# Sequence changes in a minibinder against glycine cleavage system H protein

The target was glycine cleavage system H protein from Actinomycetota.

Target sequence: METWAGCALPTDRFYDLVADVWVKIEDSVARVGMTDVAQTRMGRLVQLSWKSPGRRVERGRPLAVLESAKWVGPMISPLTGVIRENNRVSFDADVAVANRDPYELGWFYVIEYSGDAELSELVSGDAAVEYYRELIDREGIQCFRCAE

Starting binder sequence: NSGYRFRTPMGRALERLMRKMLRTLRSEELLQEFVENSPVFRDFRDRRNRERGEDGSDRELAKEFFILLLEDIREDYPEEEEDVNYVIDEIRAA

Predicted structure:
Amino acid sequence: METWAGCALPTDRFYDLVADVWVKIEDSVARVGMTDVAQTRMGRLVQLSWKSPGRRVERGRPLAVLESAKWVGPMISPLTGVIRENNRVSFDADVAVANRDPYELGWFYVIEYSGDAELSELVSGDAAVEYYRELIDREGIQCFRCAE
Amino acid sequence: NSGYRFRTPMGRALERLMRKMLRTLRSEELLQEFVENSPVFRDFRDRRNRERGEDGSDRELAKEFFILLLEDIREDYPEEEEDVNYVIDEIRAA
Repeated sequence: METWAGCALPTDRFYDLVADVWVKIEDSVARVGMTDVAQTRMGRLVQLSWKSPGRRVERGRPLAVLESAKWVGPMISPLTGVIRENNRVSFDADVAVANRDPYELGWFYVIEYSGDAELSELVSGDAAVEYYRELIDREGIQCFRCAE
Repeated sequence: NSGYRFRTPMGRALERLMRKMLRTLRSEELLQEFVENSPVFRDFRDRRNRERGEDGSDRELAKEFFILLLEDIREDYPEEEEDVNYVIDEIRAA
């Protein structure tokens, strides 16, 4: 997979640059997770809160509260809709799953989003990659994979 | 409340979260580090300042931010409401 300073930046999905999350549209639902840059800045997760399937969420509001040894903060929903699925089981099995594989195994939620209007607020993968490469260089960000 | 006890595994996780939030709020250095390293918080702050027409302190805005996160946890885990309410009260008082 192509990387920039060790950070994977796939172009096959959308991004919410403020929330620092990726959004992959799969039929009529969206799979969402934290970018490689975001999970690198958080460090190793210790505890997560999870929303259950069936919960309604709004763009701009918390989807999860993330805690690492040095960090506390929310994952912010990029879309309004209803939670269809969460990936709690994968994170329970491997707390580092978002570090090891942020874009395939390390997803957080599947959201049945409320119409297409909010998709226009997201940034295409190609434009997002330009943004992240510039950010990475400016801030000296280096992504790495946890041992094992 | 010096006598309060967190009794469940989730309650003890909330206690760790509370201690981290309080440590951040009580240290100018840690608060500055939090602000510098949290684009989500900075966006929250900028929105609140625009809505209010004035710049609030980072400390008070961070308290508001943390309370919103705790309220979100409370909605998801109603069985832990007492523990979450205790943490919210501690954050407000900090």

All structures and binding effects here were computed, and experiments might show something different.

## Round 1: Positions 73 and 76

Valine in place of the binder's Ile73, together with leucine in place of Asp76, put predicted binding far below that of the starting design, which remained the running best. In helix 4, Ile73 had rested against target Val65, while Asp76 had formed salt bridges with target Lys51 and Arg55. The variant could not be placed reliably on the target. Shortening a nonpolar side chain and removing a complementary charge could both have contributed, but their effects were not separated.

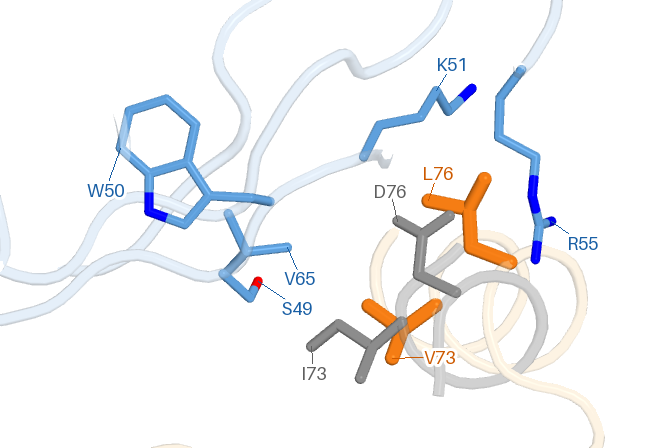
Valine in place of Ile73 and leucine in place of Asp76, near target Lys51, Arg55 and Val65, with old side chains gray, new ones orange and target residues blue. The close-ups each come from a single predicted structure, whose polar contacts are dashed; the text follows the consensus of the predictions, so the two can differ.

## Round 2: Position 40

With phenylalanine in place of Val40 in binder helix 3, the modelled association seemed to deteriorate, and valine stayed. Valine had touched target Pro74 and Ile76. The ring kept these partners and reached as far as target Met42 and Trp71, but binder Asp43 lost contact with target Val18. The extra bulk may have disturbed the seating of the helix.

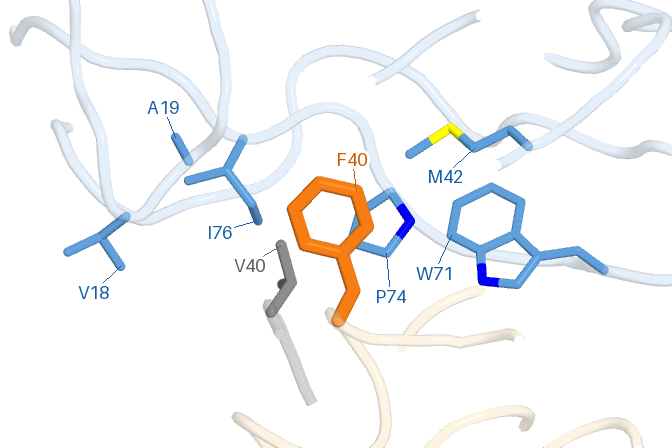
Phenylalanine in place of Val40, with target Met42, Trp71, Pro74 and Ile76.

## Round 3: Positions 17 and 43

Next to the running best, a binder with phenylalanine in place of Leu17 and proline in place of Asp43 was predicted to bind worse, and was set aside. In helix 1, Phe17 kept leucine's contact with target Val72 and added Val65. Pro43 touched target Val18, as aspartate had. These contacts did not explain the decline. Proline, which lacks a backbone amide hydrogen, may have unsettled helix 3, although either change could have been responsible.

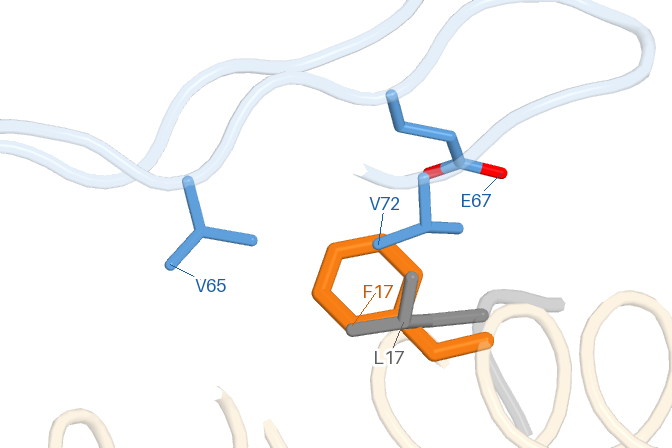
Phenylalanine in place of Leu17, with target Val65, Glu67 and Val72.

## Round 4: Position 38

Scoring of phenylalanine in place of the binder's Ser38 put its predicted binding far above the running best, and the change was carried forward. From its loop, serine had only grazed target Trp71, whereas the ring lay against both Trp71 and Met42. Firmer engagement of this largely nonpolar patch probably helped. Elsewhere, binder Arg16 gained a salt bridge with target Glu67, while binder Tyr77 lost a hydrogen bond to the backbone of target Trp50.

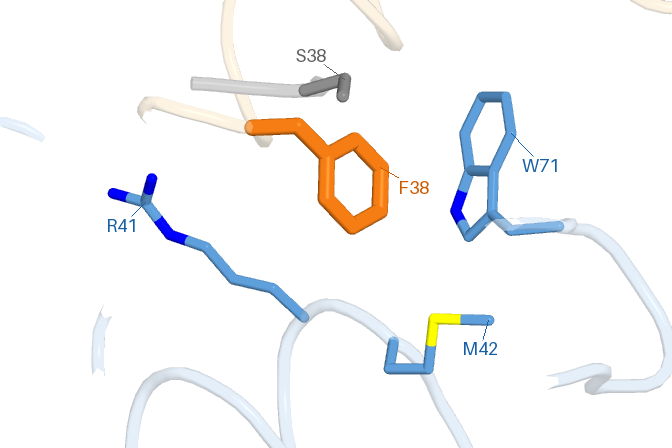
Phenylalanine in place of Ser38, with target Arg41, Met42 and Trp71.

## Round 5: Positions 13 and 72

With phenylalanine in place of Ala13 and serine in place of Asp72, the binder's predicted association improved, and this variant became the running best. In helix 1, alanine had scarcely reached target Gln47, but Phe13 spread across Gln47, Leu48, Ser49 and Glu67. In helix 4, Ser72 gave up aspartate's salt bridge with target Lys51 and stayed against Pro62. The broader packing of the ring was a plausible source of the gain, though the changes were assessed only as a pair.

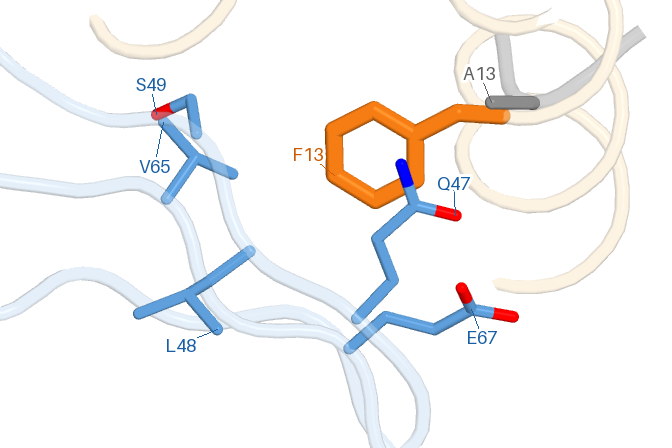
Phenylalanine in place of Ala13, with target Gln47, Leu48, Ser49 and Glu67.

## Round 6: Positions 16 and 37

A binder with asparagine in place of Arg16 and tryptophan in place of Asn37 was predicted to bind about as well as the running best, which was retained. In helix 1, Arg16 had made a hydrogen bond to target Gln47 and a salt bridge with Glu67; the shorter, neutral asparagine merely brushed Glu67. In helix 2, Trp37 preserved a backbone hydrogen bond to target Arg41 and added packing against Arg41 and Ile141. Either gains offset losses or neither mattered much.

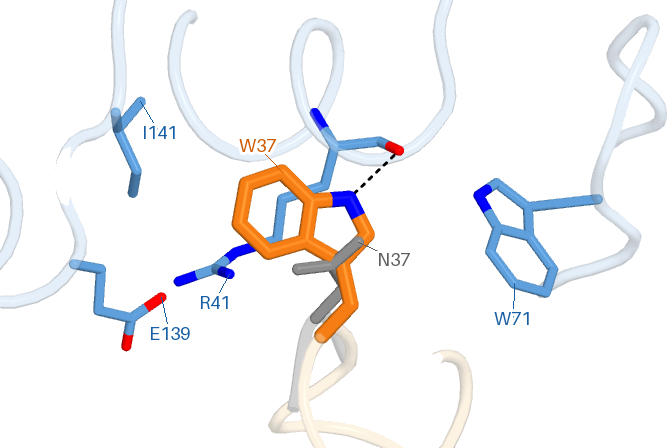
Tryptophan in place of Asn37, with target Arg41, Trp71 and Ile141.

## Round 7: Positions 17 and 33

Lysine in place of the binder's Leu17, with aspartate in place of Glu33, scored far below the running best in predicted binding, and both were dropped. Leu17 had lain against target Glu67 and Val72. Glu33, in helix 2, had paired with target Lys70 and touched Trp71. No dependable model of the new complex emerged. Burying a charge beside Val72 would probably have been costly, but the shorter reach of aspartate could also have mattered.

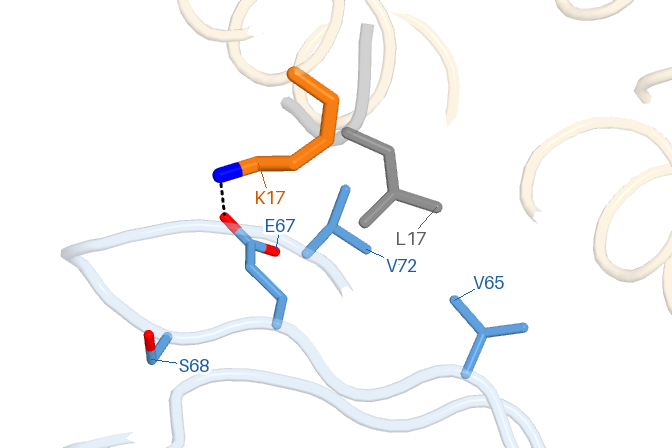
Lysine in place of Leu17, with target Val65, Glu67 and Val72.

## Round 8: Position 76

With tryptophan in place of Asp76, the binder's modelled association seemed to hold, and the running best stood. The salt bridges to target Lys51 and Arg55 disappeared, while the indole settled against Trp50, Lys51 and the stretch from Pro62 to Val65. Packing may have compensated for the lost charge pairing. An acid was evidently not essential here, so its removal alone was unlikely to explain round 1.

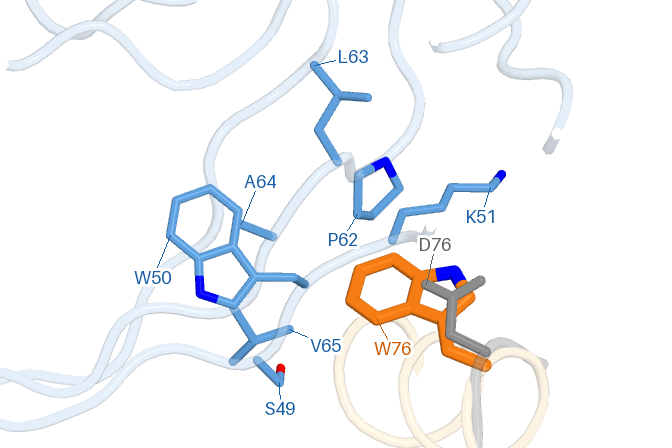
Tryptophan in place of Asp76, with target Trp50, Lys51, Pro62 and Val65.

## Round 9: Position 77

Next to the running best, a binder with methionine in place of Tyr77 was expected to bind about equally well, and tyrosine was kept. This loop tyrosine had contacted target Ser49 and donated a hydrogen bond to the backbone of Trp50. Methionine, lacking the hydroxyl, made no such bond and hardly met Ser49. These interactions therefore appeared to contribute little.

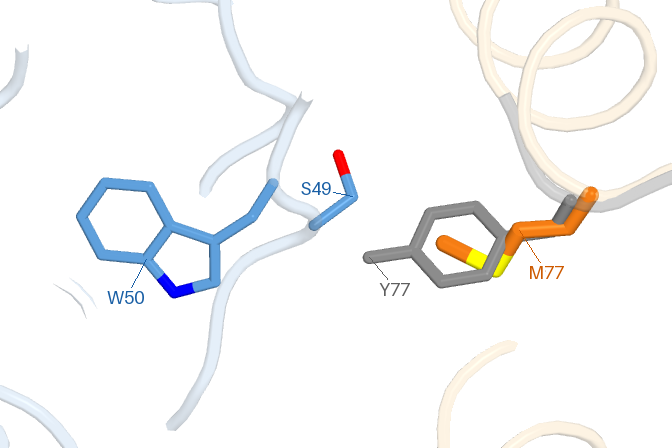
Methionine in place of Tyr77, with target Ser49 and Trp50.

## Round 10: Position 65

Scoring of isoleucine in place of Phe65, in binder helix 4, put predicted binding below the running best, so phenylalanine remained. Its ring had rested on target Pro74, whereas isoleucine found no lasting partner. Binder Val40 also lost its contacts with target Ala19 and Pro74. Aromatic faces pack well against proline rings, and the shorter, branched side chain probably could not fill the same space.

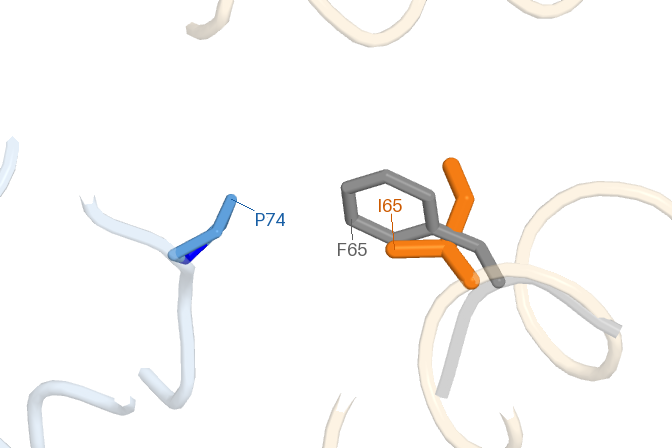
Isoleucine in place of Phe65, with target Pro74.

## Round 11: Positions 13 and 76

With leucine in place of Phe13 and asparagine in place of Asp76, the binder's computed association weakened, and neither change was kept. Leucine touched only target Gln47, giving up Leu48, Ser49 and Glu67. Asparagine replaced the salt bridges to target Lys51 and Arg55 with hydrogen bonds. The result fitted a preference for broad coverage at position 13, but the lost charge, without tryptophan's added packing, might also have contributed.

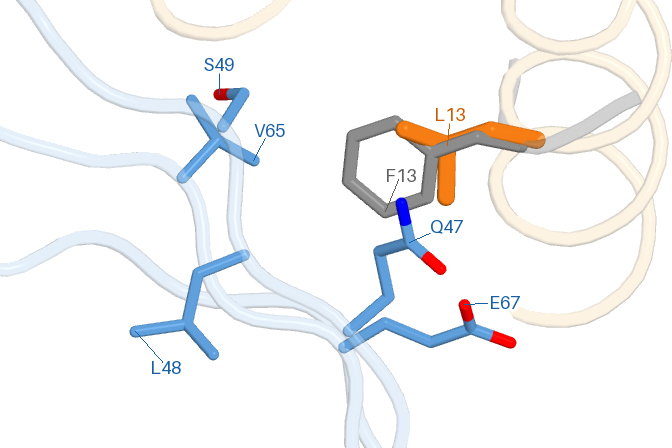
Leucine in place of Phe13, with target Gln47, Leu48, Ser49 and Glu67.

## Round 12: Position 37

A binder carrying only tryptophan in place of Asn37 was predicted to bind much like the running best and did not replace it. As in round 6, tryptophan lay against target Arg41 and Ile141 and added a hydrogen bond to the Arg41 backbone. Since these extra contacts brought no clear benefit alone, the loss of binder Arg16 in that round had probably cost little.

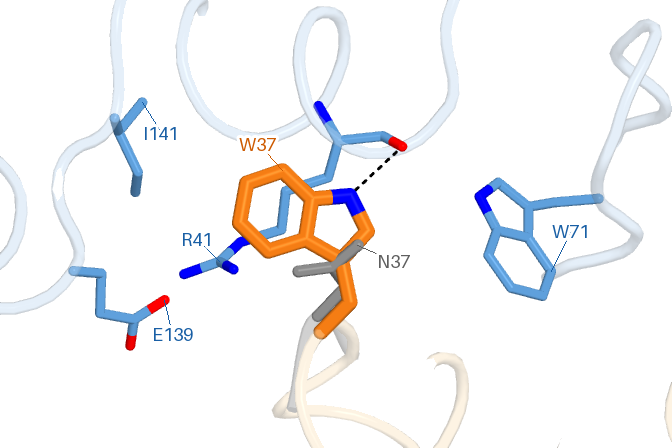
Tryptophan in place of Asn37, with target Arg41, Glu139 and Ile141.

## Round 13: Position 37

Aspartate in place of the binder's Asn37 scored about level with the running best in predicted binding, and asparagine stayed. The backbone hydrogen bond to target Arg41 persisted, and the new carboxylate formed a salt bridge with the same residue. Surface charge pairs often yield little because both partners must shed water, which may have been the case here.

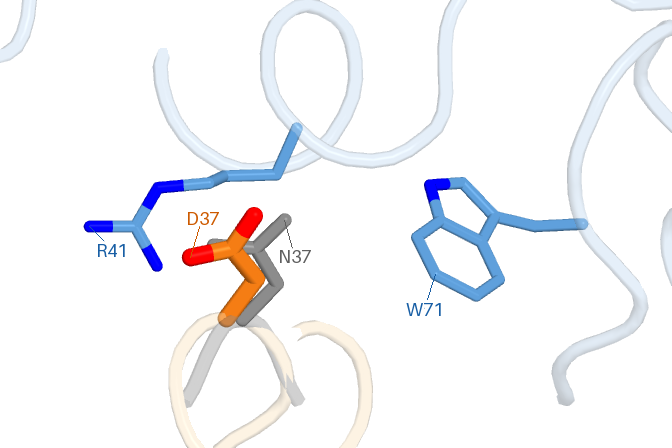
Aspartate in place of Asn37, with target Arg41 and Trp71.

## Round 14: Position 33

With arginine in place of Glu33, the binder's predicted association seemed to hold, leaving the running best unchanged. The salt bridge with target Lys70 gave way to neighbouring positive charges, yet packing against target Trp71 survived. Side-chain length may have mattered more than charge. This tolerance cast more suspicion on binder Lys17 in round 7, without clearing the shorter Asp33.

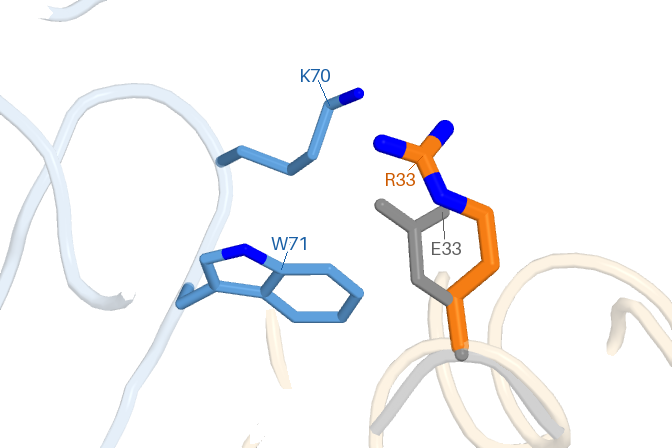
Arginine in place of Glu33, with target Lys70 and Trp71.

## Round 15: Position 38

Next to the running best, a binder with threonine in place of Phe38 was modelled as binding about equally well, and phenylalanine was retained. Threonine exchanged the ring's packing against target Met42 and Trp71 for a hydrogen bond to Trp71. An aromatic ring was thus not required in this background. Both residues engaged Trp71, which the original serine had hardly done, and this may have been the useful feature.

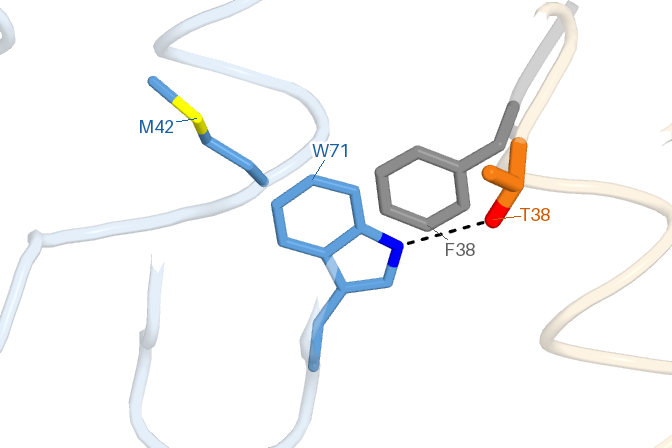
Threonine in place of Phe38, with target Met42 and Trp71.

## Round 16: Positions 23 and 37

Scoring of glutamate in place of the binder's Arg23, with arginine in place of Asn37, left predicted binding roughly level with the running best, and neither was adopted. From helix 1, Arg23 had donated hydrogen bonds to the backbone of target Ala69 and Lys70; glutamate made no persistent contact. Arg37 bonded to the backbone of target Arg41 and lay against Arg41 and Trp71. The effects may have been small or may have cancelled.

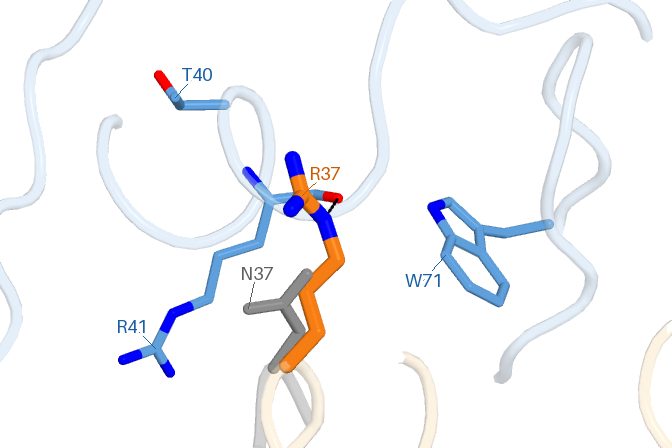
Arginine in place of Asn37, with target Thr40, Arg41 and Trp71.

## The final design and the target's preferences

The best design overall came from round 5. It carried phenylalanine in place of both Ala13 and Ser38, and serine in place of Asp72, and was predicted to bind far better than the start.

Final binder sequence: NSGYRFRTPMGRFLERLMRKMLRTLRSEELLQEFVENFPVFRDFRDRRNRERGEDGSDRELAKEFFILLLESIREDYPEEEEDVNYVIDEIRAA

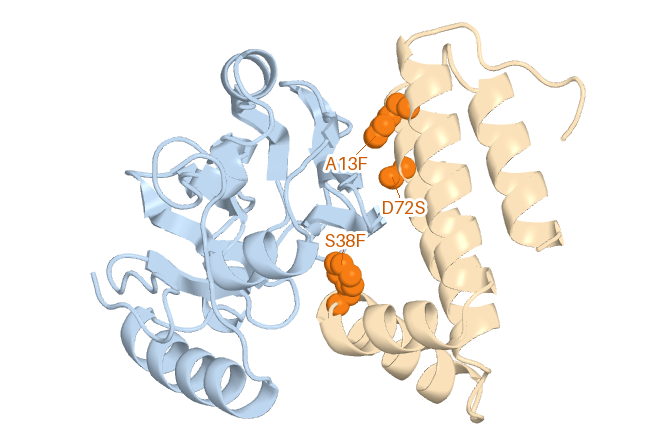
The final complex, with the target pale blue, the binder pale orange and side chains that differ from the start as orange spheres.

The predictions favored an interface carried by well-fitted packing. At binder position 38, they preferred a side chain that engaged target Trp71, either phenylalanine or threonine, and at position 65, phenylalanine against target Pro74. Paired changes also suggested a broad aromatic residue at position 13, across target Gln47 to Ser49, with leucine at 17 against target Val72 and isoleucine at 73 against target Val65.

Polar positions were more forgiving. Binder positions 16, 23, 33, 37 and 77 each tolerated a replacement, and position 76 accepted either an acid facing target Lys51 and Arg55 or a broadly packed tryptophan. The predictions argued against a bulky ring at 40 and isoleucine at 65, and, less certainly, against lysine or phenylalanine at 17, proline in helix 3 and smaller side chains at 13 and 73. Additional contacts alone did not ensure better predicted binding.